Client: The target is a CBS domain-containing protein from Halobacteriales: MVTHDTVRDVLVPDFVGASESDSVPASARLLLEERTDHLVVLRGTDPVGLVSTHDLLGRFLTGDAADATLGDVMTTDYETITPDVSVEAAADRFIGSSKPLLVVENGKLMGLLTERDLLTAPQGDPYEQALPIDESTDNTDADAASQGICEDCGAFTRSLTVTDGRSLCSDCLDV

The starting design is a 67-residue minibinder: SRTIRLPARLPGQPEPVEVAIPVDGPDWNESIRRAFQRLGPDLPPEELEFRVLKFKRRFWRALFALQ

Co-folded model of the target and the binder:
């Protein structure tokens, strides 16, 4: 299991951000629409918290969600990693925990790394890597997984939507 | 001063509209909200809040791409 990749090479720069004053209900609606389980709470461009769908669900169950804000539910106990860390070392951080890592470089948030991102990242550059076993196949499209390459802009994203026969990221879809 | 310009769709409008937000002050959060209030004055408050949040996702991506 030798890899040539770092966190920078596998990171999808497609995260959901929000502000401390944003409401729990609107944020829950957004996470469902974007098909993602976490959002980063930002103050300007600085990360100040992390919120999971689990956190939001807990707030709905206590009956206080309608007036709650992300500042009320976020955790500041999140962990960070830098983009220069090897994929192998990053994978070790998920042993025993599936919590995402905030990828930060020079104080700036680069994205959110999940264990799924490591497990489903594309293999390296096809021109640098010749895999002899190419059983072919398949990806024929059948799987409406929310991860893949946007057909309009070419970006890799975790929130693809298929519409009119095209797979688009949320940015291209909103245009 | 720098301005981020992004298209946005509003309910009931067939064409996207341009939303332009100056990035030189600490109040871009409120600037986004006011822009959506002007562009969709009939939006219910909870829809306004949700549309602002969706736009902020794209706004942060554009902001992080600036140097």
């Amino acid at each position: 299991m030798v890899t040539h990749d770092t966190v920078r090479d596998v990171l999808v720069p497609d995260f959901v951000g929000a502000s401390e004053s944003d409401s729990v209900p609107a944020s829950a609606r957004l996470l469902l629409e974007e098909r993602t389980d976490h959002l980063v709470v930002l103050r300007g461009t600085d990360p100040v918290g992390l919120v999971s769908t689990h956190d939001l669900l807990g707030r709905f169950l206590t009956g206080d969600a309608a007036d709650a804000t992300l500042g009320d539910v976020m955790t500041t106990d999140y962990e960070t990693i830098t983009p220069d860390v090897s994929v192998e070392a990053a994978a070790d951080r998920f042993i025993g925990s599936s919590k995402p890592l905030l990828v930060v470089e020079n104080g700036k948030l680069m994205g959110l790394l999940t264990e799924r991102d490591l497990l489903t990242a594309p293999q390296g550059d096809p021109y640098e890597q010749a895999l002899p076993i190419d059983e072919s196949t398949d990806n024929t499209d059948a799987d409406a997984a929310s991860q893949g390459i946007c057909e309009d802009c070419g970006a890799f994203t975790r929130s693809l939507t298929v519409t009119d026969g095209r797979s688009l990221c949320s940015d291209c879809l909103d245009v | 001063s720098r301005t981020i310009r992004l298209p946005a769709r509003l309910p009931g409008q067939p064409e996207p509209v341009e939303v332009a937000i100056p990035v030189d002050g600490p109040d871009w959060n409120e600037s986004i909200r006011r822009a959506f209030q002007r562009l969709g004055p009939d939006l219910p408050p909870e829809e306004l809040e949700f549309r602002v949040l969706k736009f902020k996702r794209r706004f942060w991506r554009a902001l992080f791409a600036l140097q």

Where does it sit?

Consultant: Its second helix lies across the target's helical residues A26 to E34 and the loop from D14 to S23, reaching strand residues L42 and L109. All structures and binding outcomes here come from computational prediction, with no assay behind them. Each replacement is in the binder, and each variant is compared with the parent sequence, the best design so far.

Client: What does E49F+F64I do?

Consultant: Predicted affinity falls sharply. In the second helix, E49 hydrogen-bonds to target S23 and F64 rests against target L109. Phenylalanine cannot keep that hydrogen bond, but the variant has no reliable pose, and either replacement could be responsible.

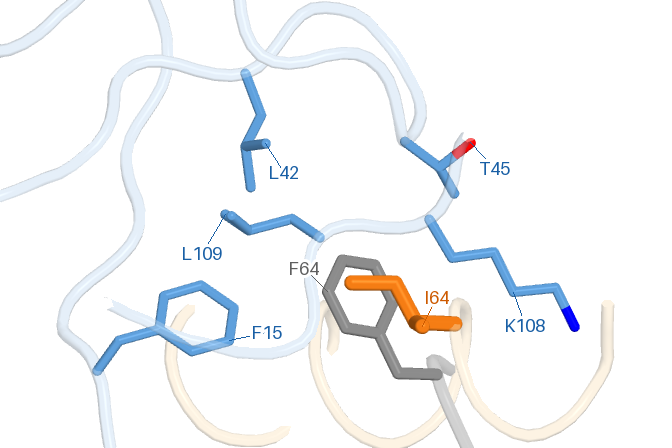
F64I near target L42, T45 and L109, with the old side chain gray, the new one orange and target residues blue. Only one of the repeated predictions is pictured each time, with dashes for its possible hydrogen bonds; the description keeps to bonds found in a majority of the models.

Client: And F50N+R61H, in the same helix?

Consultant: The pair is predicted to impair binding. F50 lies against target R29, L30 and E33, while R61 forms salt bridges with target D14 and D171. The new contacts are uncertain, but asparagine offers less nonpolar surface, and histidine is shorter and mostly neutral.

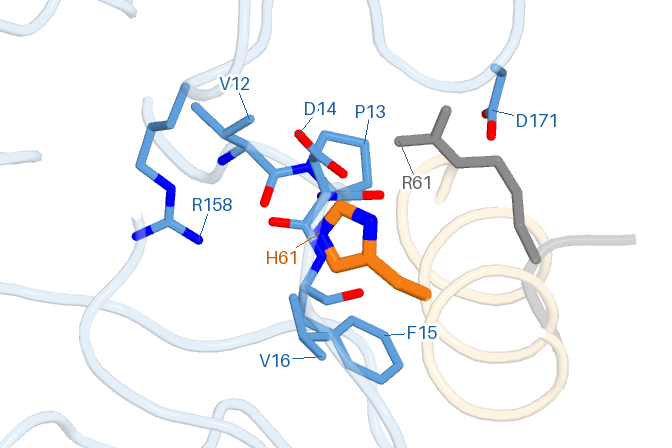
R61H, overlaid on the parent's pose, near target D14 and D171.

Client: What about E47Q+F64R?

Consultant: Predicted binding is much weaker. Glutamine removes the charge that pairs E47 with target R29, and arginine brings a charge to the position beside target L109. Either might hurt, and the placement is too uncertain to tell.

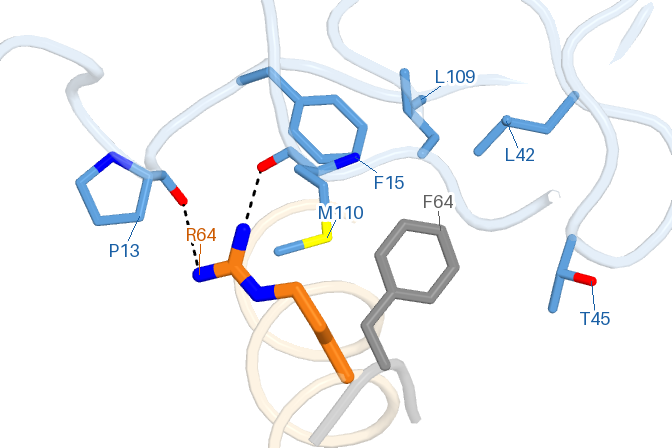
F64R near target F15, L42 and L109.

Client: How does W60M fare?

Consultant: Predicted affinity falls. W60, on the second helix, covers target G17 and L42. Glycine leaves backbone exposed, which a flat ring may cover better than flexible methionine, though no dependable pose confirms this.

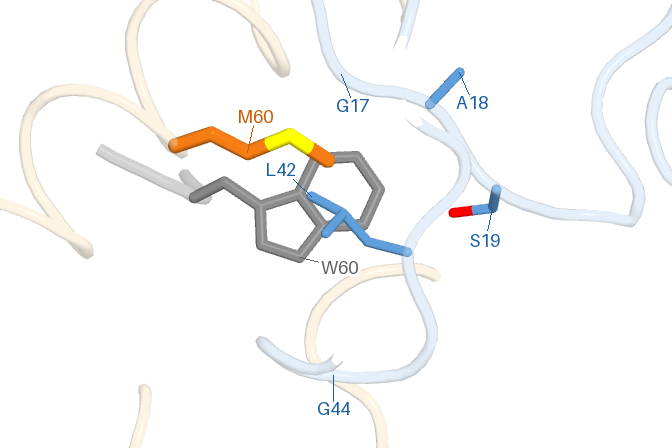
W60M near target G17, S19 and L42.

Client: Suppose the replacements are E47P+R58H?

Consultant: They are predicted to impair binding severely, leaving the pose unresolved. R58 only grazes target D171 and V175. Proline gives up E47's salt bridge to target R29 and could disturb the helix, but its effect is not isolated.

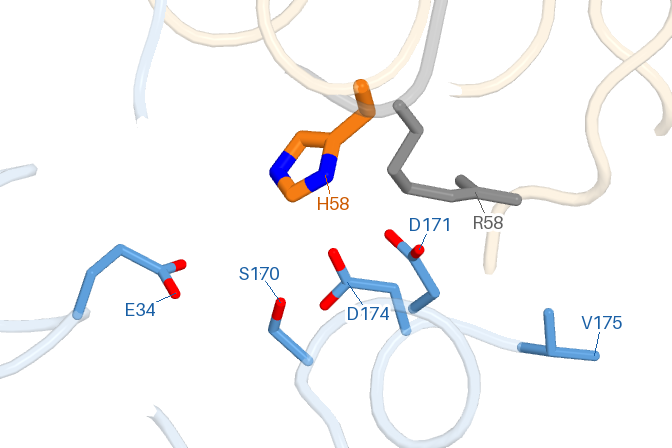
R58H, overlaid on the parent's pose, near target D171 and V175.

Client: What happens with L53A?

Consultant: Predicted affinity drops steeply. From the middle of the helix, L53 nestles among target A18, D22, A26, S27 and L30. The variant cannot be placed with confidence, but alanine probably leaves that space unfilled.

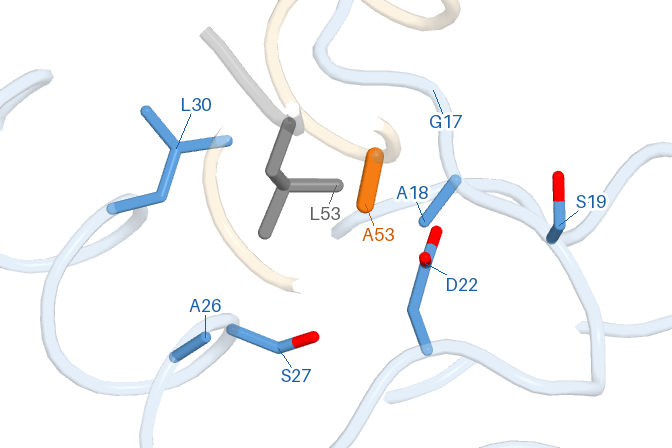
L53A, overlaid on the parent's pose, near target A18, A26 and L30.

Client: And R9V+F64Q?

Consultant: This variant is predicted to impair binding. R9, in a loop, hydrogen-bonds to the backbone of target V175, which a valine side chain cannot do. Glutamine puts a polar group by target L109. Without a trustworthy pose, the cause stays open.

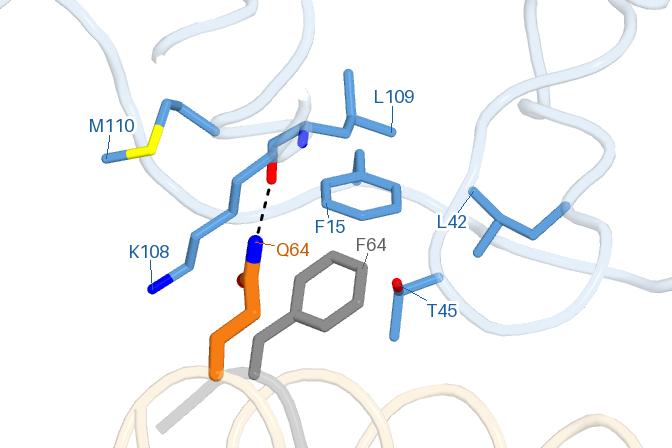
F64Q near target L42, K108 and L109.

Client: What does K56F give?

Consultant: A large fall in predicted affinity. K56, on the second helix, hydrogen-bonds to target S19 and pairs with target D22. Phenylalanine can do neither, which likely explains the loss, although its own contacts are unresolved.

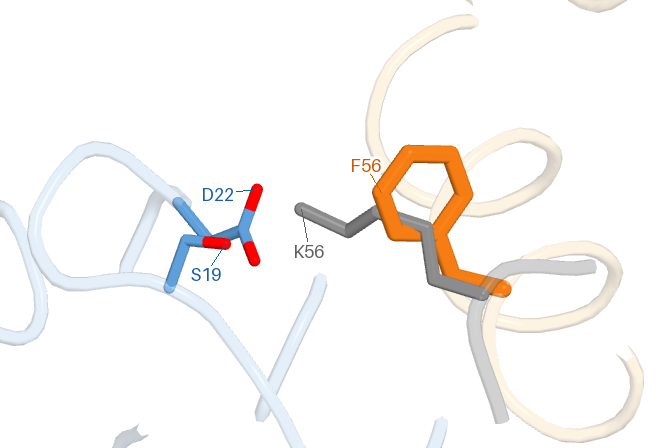
K56F, overlaid on the parent's pose, beside target S19 and D22.

Client: How about R57K+F64T?

Consultant: Predicted affinity is essentially unchanged, so the parent sequence stays. Lysine keeps R57's salt bridges to target D14, E34 and D171 and adds packing against target V16. Threonine loses target L109 and just brushes target K108, while binder R51 comes near the like-charged target R29. Position 64 can evidently do without a ring, at least alongside K57.

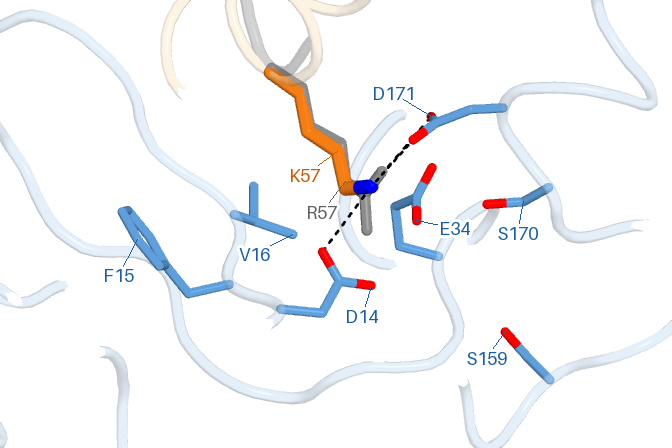
R57K near target D14, V16, E34 and D171.

Client: And K54E+R57I?

Consultant: Together they are predicted to impair binding greatly. K54 pairs with target E33 and D174, so this reverses one positive charge and removes another, both facing acidic residues. Repulsion is plausible, but there is no firm pose to inspect.

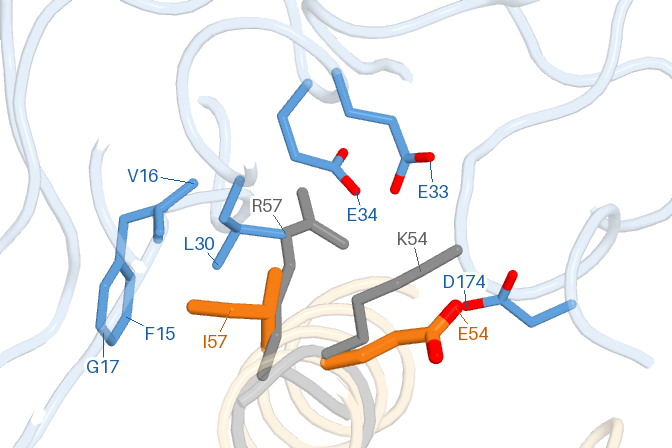
K54E+R57I, overlaid on the parent's pose, near target E33, E34 and D174.

Client: What about R57I alone?

Consultant: Predicted affinity falls, though less than with the pair, suggesting that K54E adds its own cost. The pose is again uncertain, but isoleucine cannot form the salt bridges that arginine and lysine both make here.

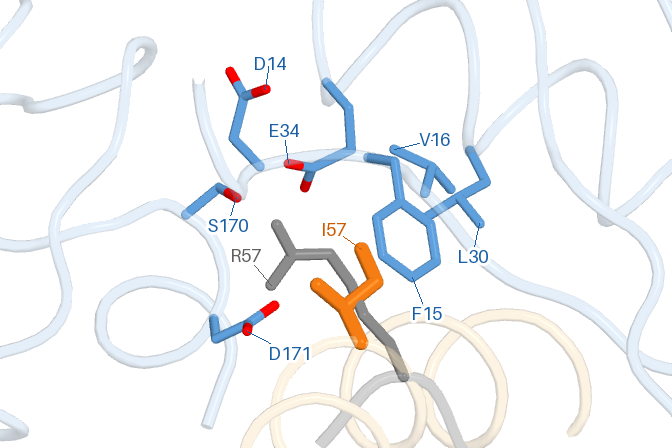
R57I near target D14, E34 and D171.

Client: What does W60Y do?

Consultant: It is predicted to improve binding and enters the parent sequence. Tyrosine keeps tryptophan's contacts with target G17 and L42, adds target A18 and hydrogen-bonds to target S19. Binder F64 also gains contact with target L42. Unlike methionine, tyrosine retains a flat ring, and its hydroxyl seems to suit the polar edge of this patch.

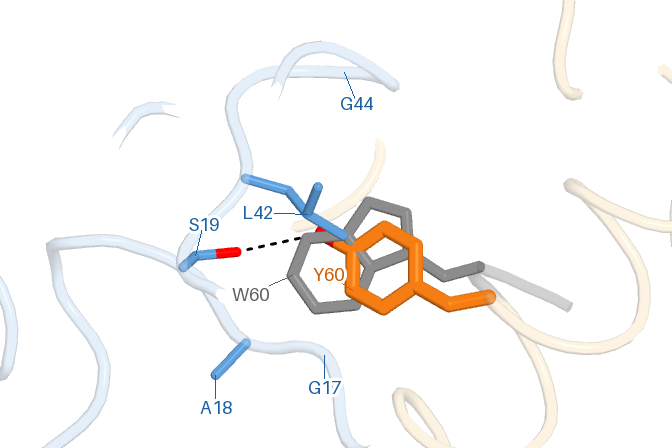
W60Y near target G17, A18, S19 and L42.

Client: How does R57H+Q67F compare?

Consultant: Predicted affinity falls. Histidine touches target V16, L30 and E34 and hydrogen-bonds to E34, but the salt bridges to target D14 and E34 disappear. At the binder's tail, F67 meets target M110, where Q67 only skimmed target K108. The pose shifts, gaining contacts such as binder D27 with target S21, and losing others such as binder E49 with target S23. The missing charge fits the R57I result, though Q67F may contribute.

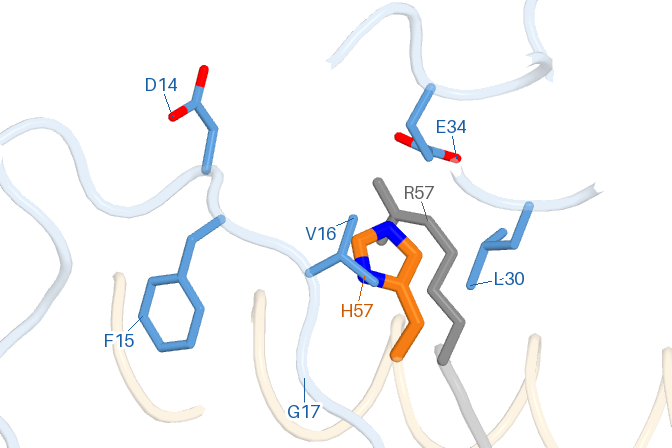
R57H near target D14, V16, L30 and E34.

Client: And R9K+K54R?

Consultant: Predicted affinity rises, and both join the parent sequence. In the loop, K9 keeps contact with target V175 and adds target C172. R54 retains lysine's salt bridge to target E33, adds bridges to target D171 and D174, and leans on target L30. Arginine's broad charged group may suit this acidic cluster, but the credit cannot be divided.

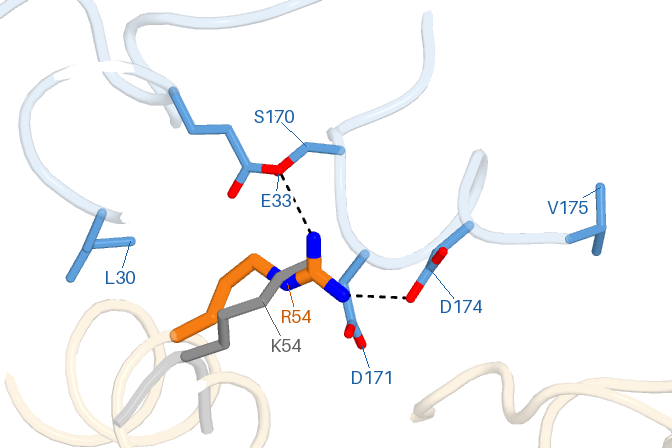
K54R near target L30, E33, D171 and D174.

Client: What about D24E+R38A?

Consultant: The pair is predicted to improve binding and is carried forward. Neither position, 24 in a loop or 38 in the first helix, steadily touches the target before or after. Elsewhere, binder N29 switches its hydrogen bond from target S19 to D22, and binder E49 gains target A26. Binder R51 loses target D174, and binder L53 loses target A18. These contacts do not clearly explain the gain.

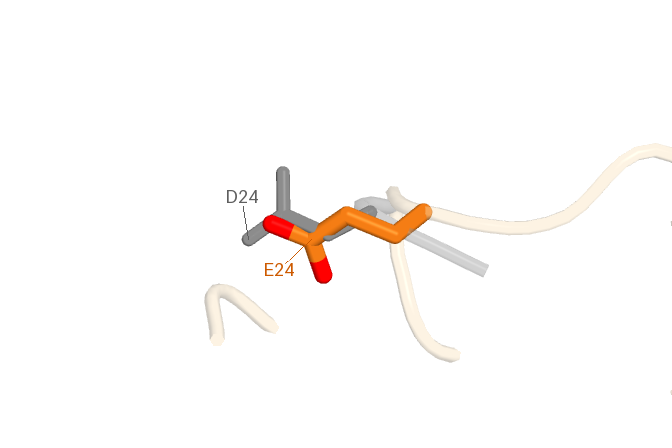
D24E, with the old binder overlaid on the new pose and no target residue close enough to draw.

Client: Which design is best overall?

Consultant: The one carrying R9K+D24E+R38A+K54R+W60Y, with a confidently modelled interface and far stronger predicted binding than the start: SRTIRLPAKLPGQPEPVEVAIPVEGPDWNESIRRAFQALGPDLPPEELEFRVLRFKRRFYRALFALQ

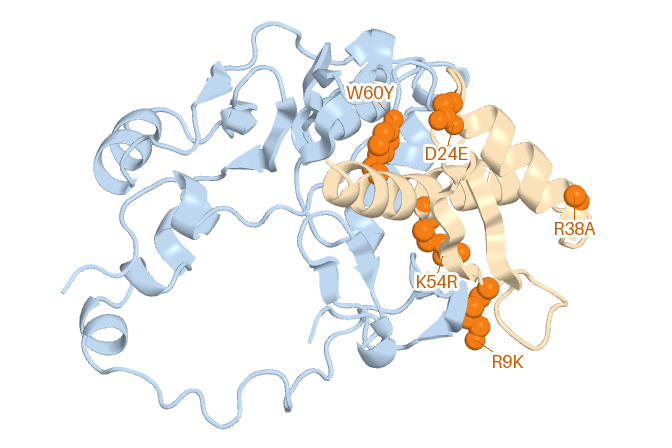
The final complex, with the target pale blue, the binder pale orange and side chains that differ from the start as orange spheres.

Client: So what does this target want from a binder?

Consultant: The predictions favor a helix with nonpolar anchors flanked by positive charges. Binder position 53 calls for leucine's bulk against target D22 and A26, and position 60 for an aromatic ring over target G17 and L42, preferably tyrosine bonding to target S19. Positive side chains suit the acidic surface: binder K56 for target D22, arginine or lysine at 57 for target D14 and E34, and binder R54 for target E33.

Binder E47, E49, F50 and R61 look worth keeping, though they are only ever changed in pairs. Position 64 tolerates threonine alongside K57. The predictions argue against shrinking 53, losing the ring at 60, removing the charge at 56 or 57, and probably placing an acid at 54.